Target, a DUF5675 domain-containing protein from Prevotellaceae: MEIIIIRYCYSRWGVMGALYIDGLCICHTCEHPDRHLSVGKYDVNLMGEKLFINSLIKCGKKAKYPAIRAGNGPFHSTDGSIIVGKYRASGLVINSEQTYNVLLKRADRCNKSDKSITLTIKDRKKNVYEIL

Starting design, an 88-residue minibinder: PSEEEEDRLYDEYEKAKDELADKLYNFRLNMVEKGADDPNAEKDEKAFEKFADLFDKVLRLADKGDYEEARKLAEEVIEMIDEVAAQQ

The predicted pose of the binder on its target:
């Protein structure tokens, strides 16, 4: 299962993205304006009900794995986590737990089939999203 | 401080930071729900920018390992947010 996040808006209030699985848009994402992962490819591990991203992030003197998760983003996502939800405004998603449960069910089916989960984070050019 | 004491200080900081993050989220959501025509819209926007700047300071203190100072500042900002919300 390949998760693709296309970031389409950067502001002081957060980084907004669209999350795709198999070319189908599943939801929106919100990330911290300054404390977010670089564009690139990552392995994802489903451990319990958590989708950990295999990239270690320094939080003070501690090291943490960011996650794709529910939450009150972007201020909870200071560890590089990606908050899923329904678009409400720039830097604001709602219905995060309901949205995550949909994603978690897909990830659980993939994991039970012994298939890997990957995350690709991409930037869209500003002109495409800011104009539209 | 010992490793155990530093872990305790980090955990206390993280709880306060997450509570502050919840306060910021709810403050922002309320601003968006009220809309631009609310008589407090400009005042709330200026207040939110101040709180967000203070949150960045909390994070910078924690980056240095100053977890007790970061926690204290986070708790102060929580109180400031609650005061502004209560005036409405």
């Amino acid at each position: 299962m390949e998760i693709i996040i296309i970031r389409y808006c950067y502001s002081r209030w957060g980084v907004m993205g669209a999350l795709y699985i198999d070319g189908l848009c599943i939801c929106h994402t919100c990330e911290h304006p300054d404390r977010h992962l670089s564009v690139g490819k990552y392995d994802v591990n489903l451990m319990g009900e958590k989708l950990f991203i295999n990239s270690l992030i320094k939080c003070g003197k501690k090291a943490k794995y960011p996650a794709i998760r529910a939450g009150n983003g972007p201020f909870h996502s200071t560890d590089g986590s990606i908050i899923v939800g329904k678009y409400r405004a720039s830097g604001l998603v709602i219905n995060s737990e309901q949205t995550y449960n949909v994603l978690l069910k897909r990830a659980d089916r993939c994991n039970k089939s012994d298939k890997s989960i990957t995350l690709t984070i991409k930037d869209r050019k500003k002109n495409v999203y800011e104009i539209l | 401080p010992s490793e155990e004491e530093e872990d305790r200080l980090y955990d206390e900081y993280e709880k306060a930071k997450d509570e502050l993050a919840d306060k910021l989220y709810n403050f922002r959501l309320n601003m968006v729900e009220k809309g631009a025509d609310d008589p407090n819209a400009e005042k709330d926007e200026k207040a939110f920018e101040k709180f967000a700047d203070l949150f960045d300071k909390v994070l910078r203190l924690a980056d240095k390992g100053d977890y007790e100072e970061a926690r204290k500042l986070a708790e102060e900002v929580i109180e400031m947010i609650d005061e502004v919300a209560a005036q409405q």

The site on the target includes helical residues F75 and H76, strand residues such as K62, K64, R88 and L92, and loop residues such as R12, W13, R35, R69 and N72. The binder meets it mainly with helices 1 and 2. All structures and outcomes here are computed predictions, with no experimental test behind them. Mutations always refer to the binder, and each variant is compared with the current lead, initially the starting design.

## Variant 1

Q: What does D22S, in helix 1, do?

A: It is predicted to be neutral. The aspartate hydrogen-bonds to target N72 and H76 and packs against H76. Serine keeps hydrogen bonding to H76 alone, which suggests that a small polar group is enough here. The starting design remains the lead.

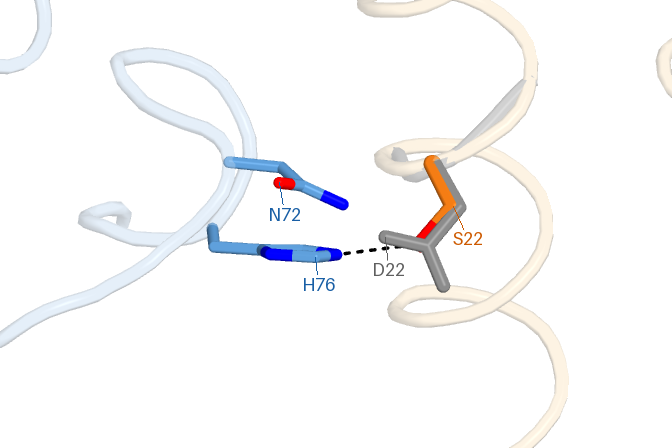
D22S beside target N72 and H76, with the old side chain gray, the new one orange and target residues blue. Throughout, dashed lines are the polar contacts of just the one model drawn; the description keeps to bonds found in a majority of the models.

## Variant 2

Q: How does D18E/Y25G, both in helix 1, compare?

A: This variant is a better predicted binder and becomes the current lead. D18 makes a backbone hydrogen bond with target H76, whereas the longer glutamate reaches target R69 for a salt bridge. Y25 lies against target N72 and L92 and hydrogen-bonds to the V93 backbone, while glycine only grazes the surface. Binder Y10 also loses its contacts with target K64, and binder D22 its bond to N72. The new charge pair or the removal of bulk may outweigh these losses, but the two are not separated.

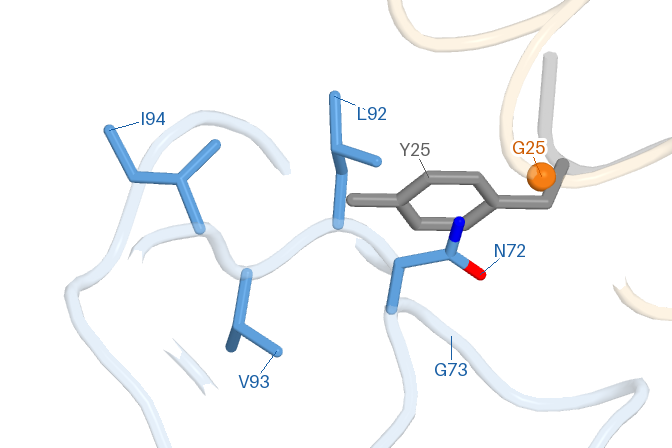
Y25G with target N72, G73, L92, V93 and I94.

## Variant 3

Q: What follows from A21I/L59E, in helices 1 and 2?

A: The pair is predicted to be very harmful. Isoleucine sits against target F75 and H76, as alanine does, but binder D22 loses its hydrogen bond to H76. L59 packs against target R35 and T78; glutamate hydrogen-bonds to T78 and leaves R35. Crowding at 21 or lost hydrophobic cover at 59 could be responsible.

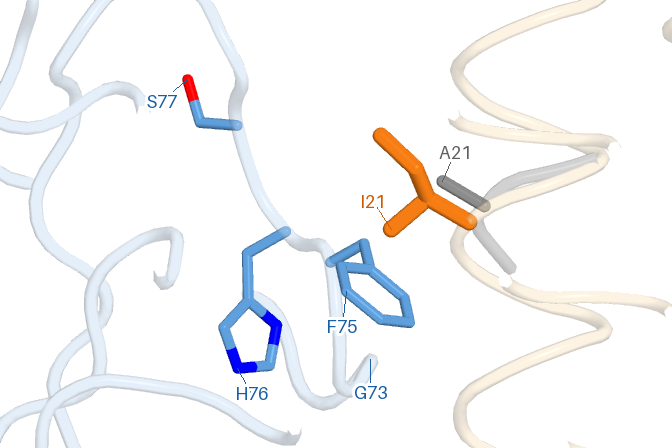
A21I with target G73, F75, H76 and S77.

## Variant 4

Q: What is the effect of F48L, in helix 2?

A: F48L is computed to be favorable and joins D18E/Y25G in the current lead. Phenylalanine touches target W13 and F75, leucine only W13. Binder R28 shifts from target L92 to W13 and gains a hydrogen bond to the G91 backbone, while binder K17 loses its bond to target T78. The smaller hydrophobic side chain may let its neighbors settle better around W13.

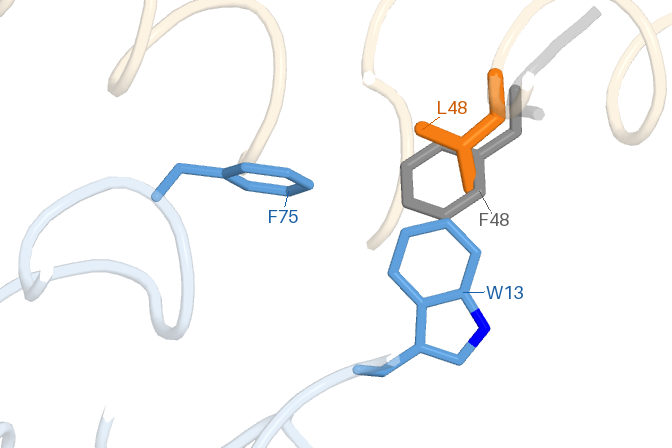
F48L with target W13 and F75.

## Variant 5

Q: How does Y10E/R28W, in helix 1, fare?

A: It is inferior by the score. Y10 packs against target C59 and K62, and glutamate keeps only K62. Tryptophan at 28 spreads over target W13, P74, F75, G91 and L92 but gives up arginine's hydrogen bonds to the S90 and G91 backbone. The wider packing apparently cannot offset the losses, though either mutation could be the cause.

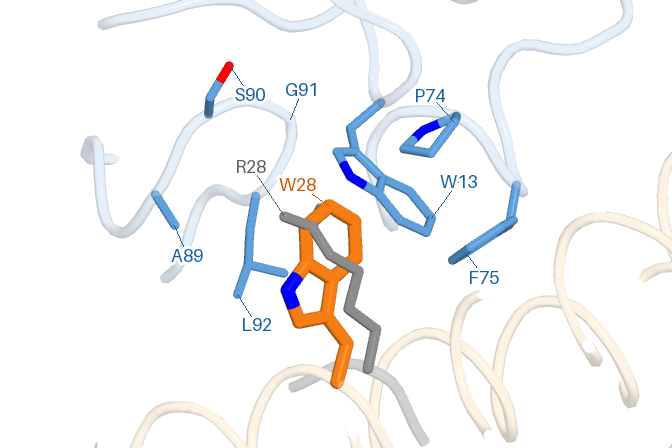
R28W with target W13, P74, F75 and A89 through L92.

## Variant 6

Q: What happens with A52W, in helix 2?

A: The mutation is predicted to be harmless but no improvement, so it is not kept. Alanine touches target W13, and tryptophan adds H32, P33, P74 and F75. There seems to be room for a large ring, yet the contacts do not explain why filling it brings no gain.

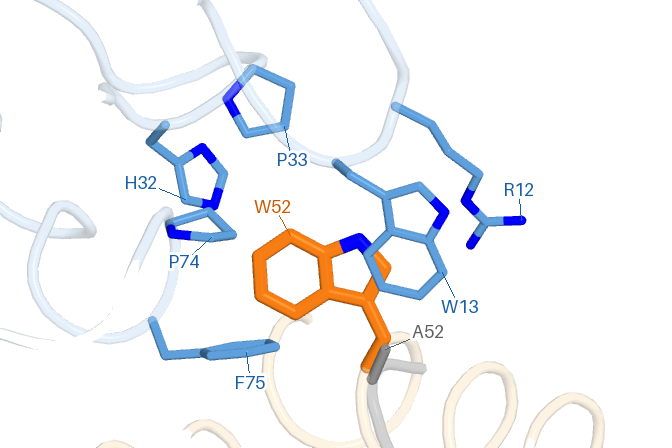
A52W with target R12, W13, H32, P33, P74 and F75.

## Variant 7

Q: And D7N/A52W, in helices 1 and 2?

A: The score is about level with the current lead. Asparagine turns the D7 salt bridge with target K62 into a hydrogen bond, and W52 again packs broadly around target W13. Since A52W alone is neutral, the charge at 7 looks dispensable.

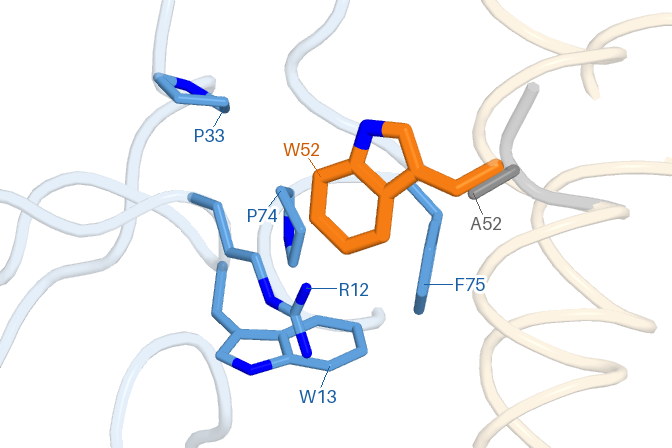
A52W with target R12, W13, P33, P74 and F75.

## Variant 8

Q: What does the loop mutation D37A do?

A: It is computed to be neutral. Neither aspartate nor alanine makes lasting contact with the target, which likely explains the indifference.

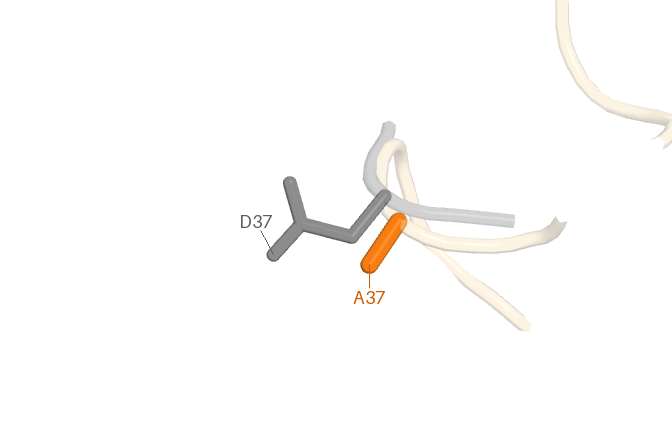
D37A, with no target residue near enough to show.

## Variant 9

Q: How does R28K/E33V, in helix 1, compare?

A: This variant is a poorer predicted binder. Lysine keeps the hydrogen bond to the target S90 backbone but loses G91 and the packing on W13, perhaps because it lacks arginine's flat, multi-donor tip. Valine cannot replace the E33 salt bridge with target R88 and only brushes that residue. Either loss may account for the decline.

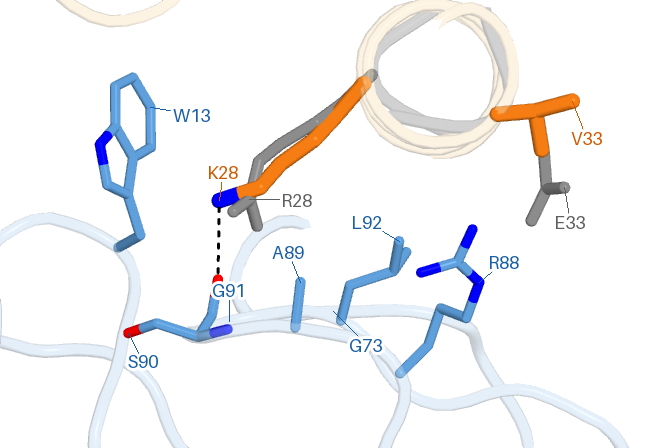
R28K/E33V with target W13, G73 and R88 through L92.

## Variant 10

Q: What comes of E45M, in helix 2?

A: The predicted effect is neutral. Glutamate has no stable target contact, and methionine just reaches the edge of target W13, probably too lightly to matter.

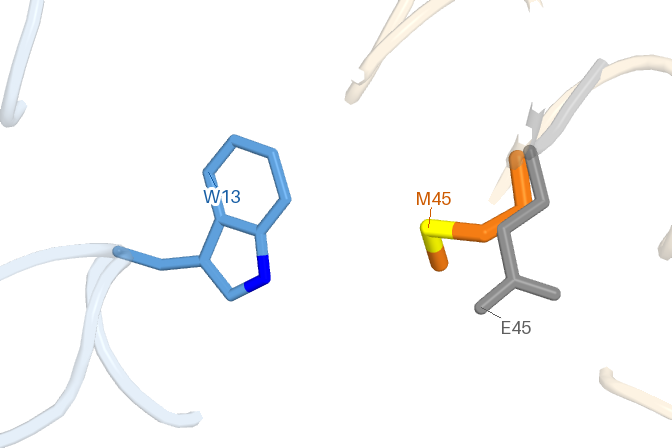
E45M with target W13.

## Variant 11

Q: What is the effect of Y10I/A21E, in helix 1?

A: The combination is predicted to be deleterious. Isoleucine keeps tyrosine's contact with target K62 but not C59. Glutamate puts a charge where alanine meets target F75 and H76, and the salt bridge from binder E18 to target R69 disappears. Poor fit against those rings is plausible, but Y10I may contribute too.

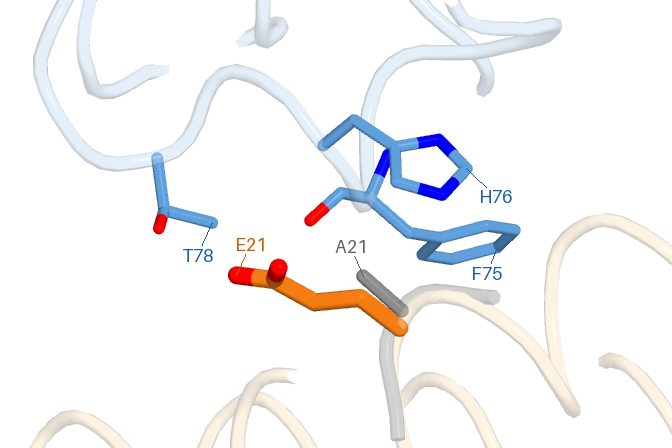
A21E with target F75, H76 and T78.

## Variant 12

Q: How does G25E/R28H, in helix 1, fare?

A: It is far inferior by the score. Where glycine leaves space, glutamate presses against target N72 and hydrogen-bonds to the N72 and G73 backbone. Histidine packs on target W13, G91 and L92 without arginine's backbone hydrogen bonds. Binder E18 also loses target R69, so the new contacts may come at the cost of helix 1's fit.

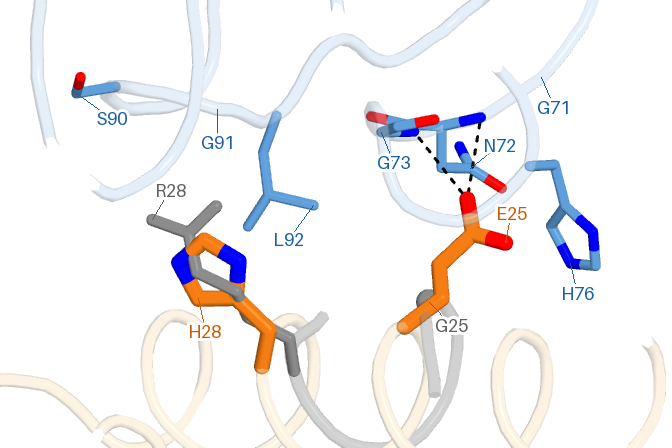
G25E/R28H with target G71 through G73, H76 and S90 through L92.

## Variant 13

Q: What does G25S do on its own?

A: G25S is computed to be unfavorable. Like glycine, serine only skims target N72 and F75, and it also brushes H76. The contacts hardly explain the decline, though even a small side chain may obstruct the helix's close approach.

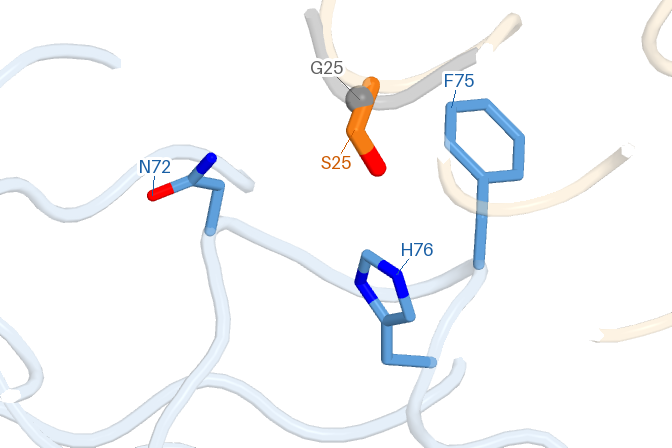
G25S with target N72, F75 and H76.

## Variant 14

Q: What follows from E49L, in helix 2?

A: Predicted binding is essentially unchanged. Leucine trades the salt bridge with target R12 for packing on target W13. The two interactions may be of similar value, or both may be minor.

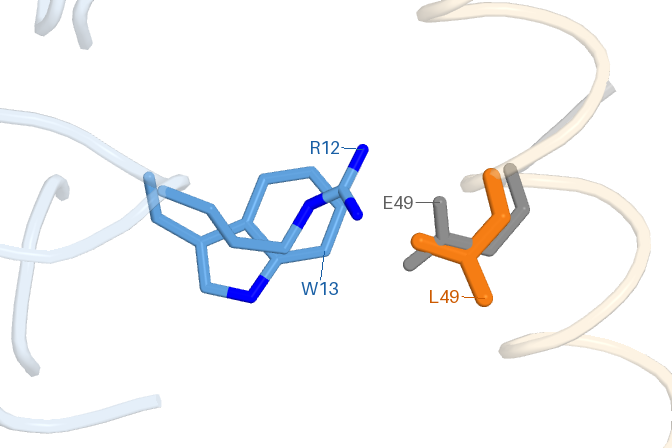
E49L with target R12 and W13.

## Variant 15

Q: What happens with G25E alone?

A: It gives a much poorer predicted binder. Glutamate fills the space over glycine, pushing against target G73, F75 and H76, and the salt bridges from binder E18 to target R69 and binder E49 to target R12 are lost. Together with G25S, this suggests that position 25 has little room to spare. G25E alone could also account for the drop with G25E/R28H.

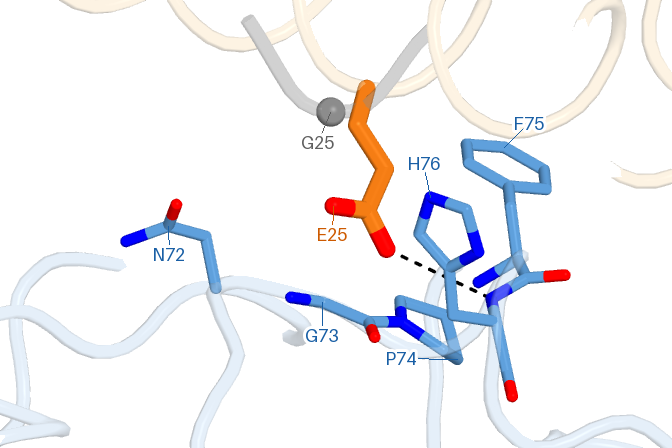
G25E with target N72 through H76.

## Variant 16

Q: How does K15R/K34R, in helix 1, compare?

A: The pair is predicted to be neutral. Both swaps keep a positive charge, and neither position engages the target consistently before or after.

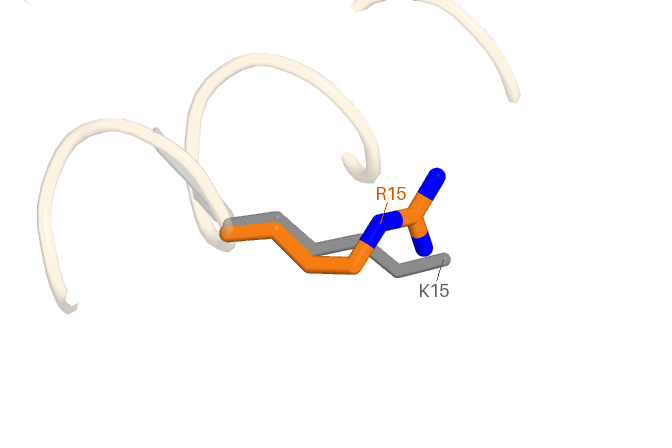
K15R, with no target residue within drawing range.

## Variant 17

Q: What is the effect of E18Y, in helix 1?

A: E18Y is predicted to be strongly deleterious. The salt bridge with target R69 is gone, and tyrosine lies only loosely near target K64, R69, H76 and D79. More distant contacts also go, including binder Y10 with target C59 and the backbone bond from binder D63 to target G60. This charged patch seems to suit an acid that reaches R69 far better than a bulky ring.

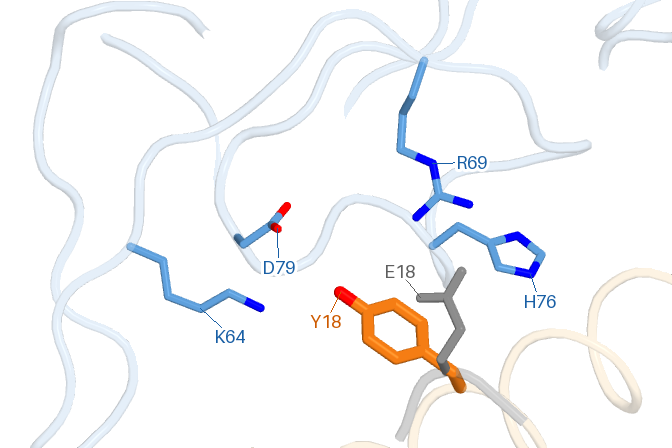
E18Y with target K64, R69, H76 and D79.

## Variant 18

Q: What does E49W, in helix 2, do?

A: It is computed to be neutral, and the current lead stands. Tryptophan replaces the salt bridge to target R12 with packing on R12 and W13, while binder R28 loses its bond to the target G91 backbone. As with leucine, the charge at 49 appears replaceable.

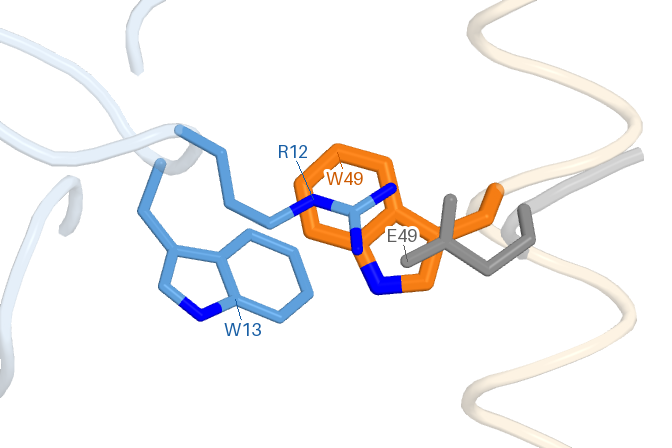
E49W with target R12 and W13.

## The final design

The best design carries D18E/Y25G/F48L. It is far superior to the start by the score, and its interface is predicted with confidence.

Final sequence: PSEEEEDRLYDEYEKAKEELADKLGNFRLNMVEKGADDPNAEKDEKALEKFADLFDKVLRLADKGDYEEARKLAEEVIEMIDEVAAQQ

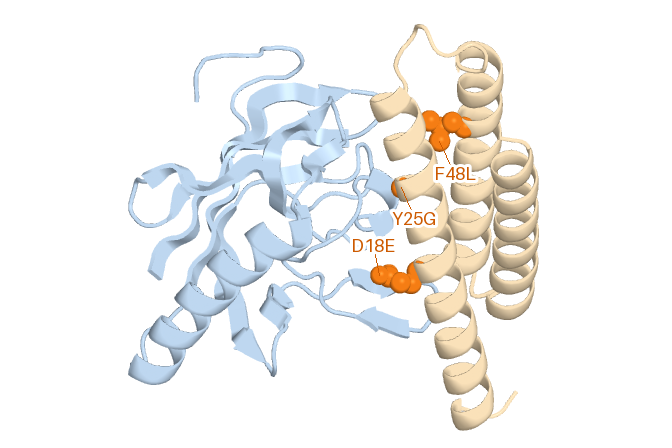
The final complex, with the target pale blue, the binder pale orange and side chains that differ from the start as orange spheres.

## What the target wants

The predictions favor a binder whose helix 1 lies close against target N72, F75 and H76. The clearest preferences are glycine at 25, glutamate at 18 to pair with target R69, and leucine over phenylalanine at 48 beside target W13. They argue against serine or glutamate at 25 and tyrosine at 18.

They also favor keeping binder A21 small against F75 and H76, R28 bonded to the target backbone at S90 and G91, Y10 on target C59 and K62, E33 paired with target R88, and L59 against target R35 and T78. This evidence is weaker, because these positions change only in paired mutations.

Binder positions 7, 22, 49 and 52 tolerate the replacements tried, as do 15, 34, 37 and 45, which have little or no target contact. Overall, the predictions favor close fit and a well-placed charge over added bulk or extra contacts alone.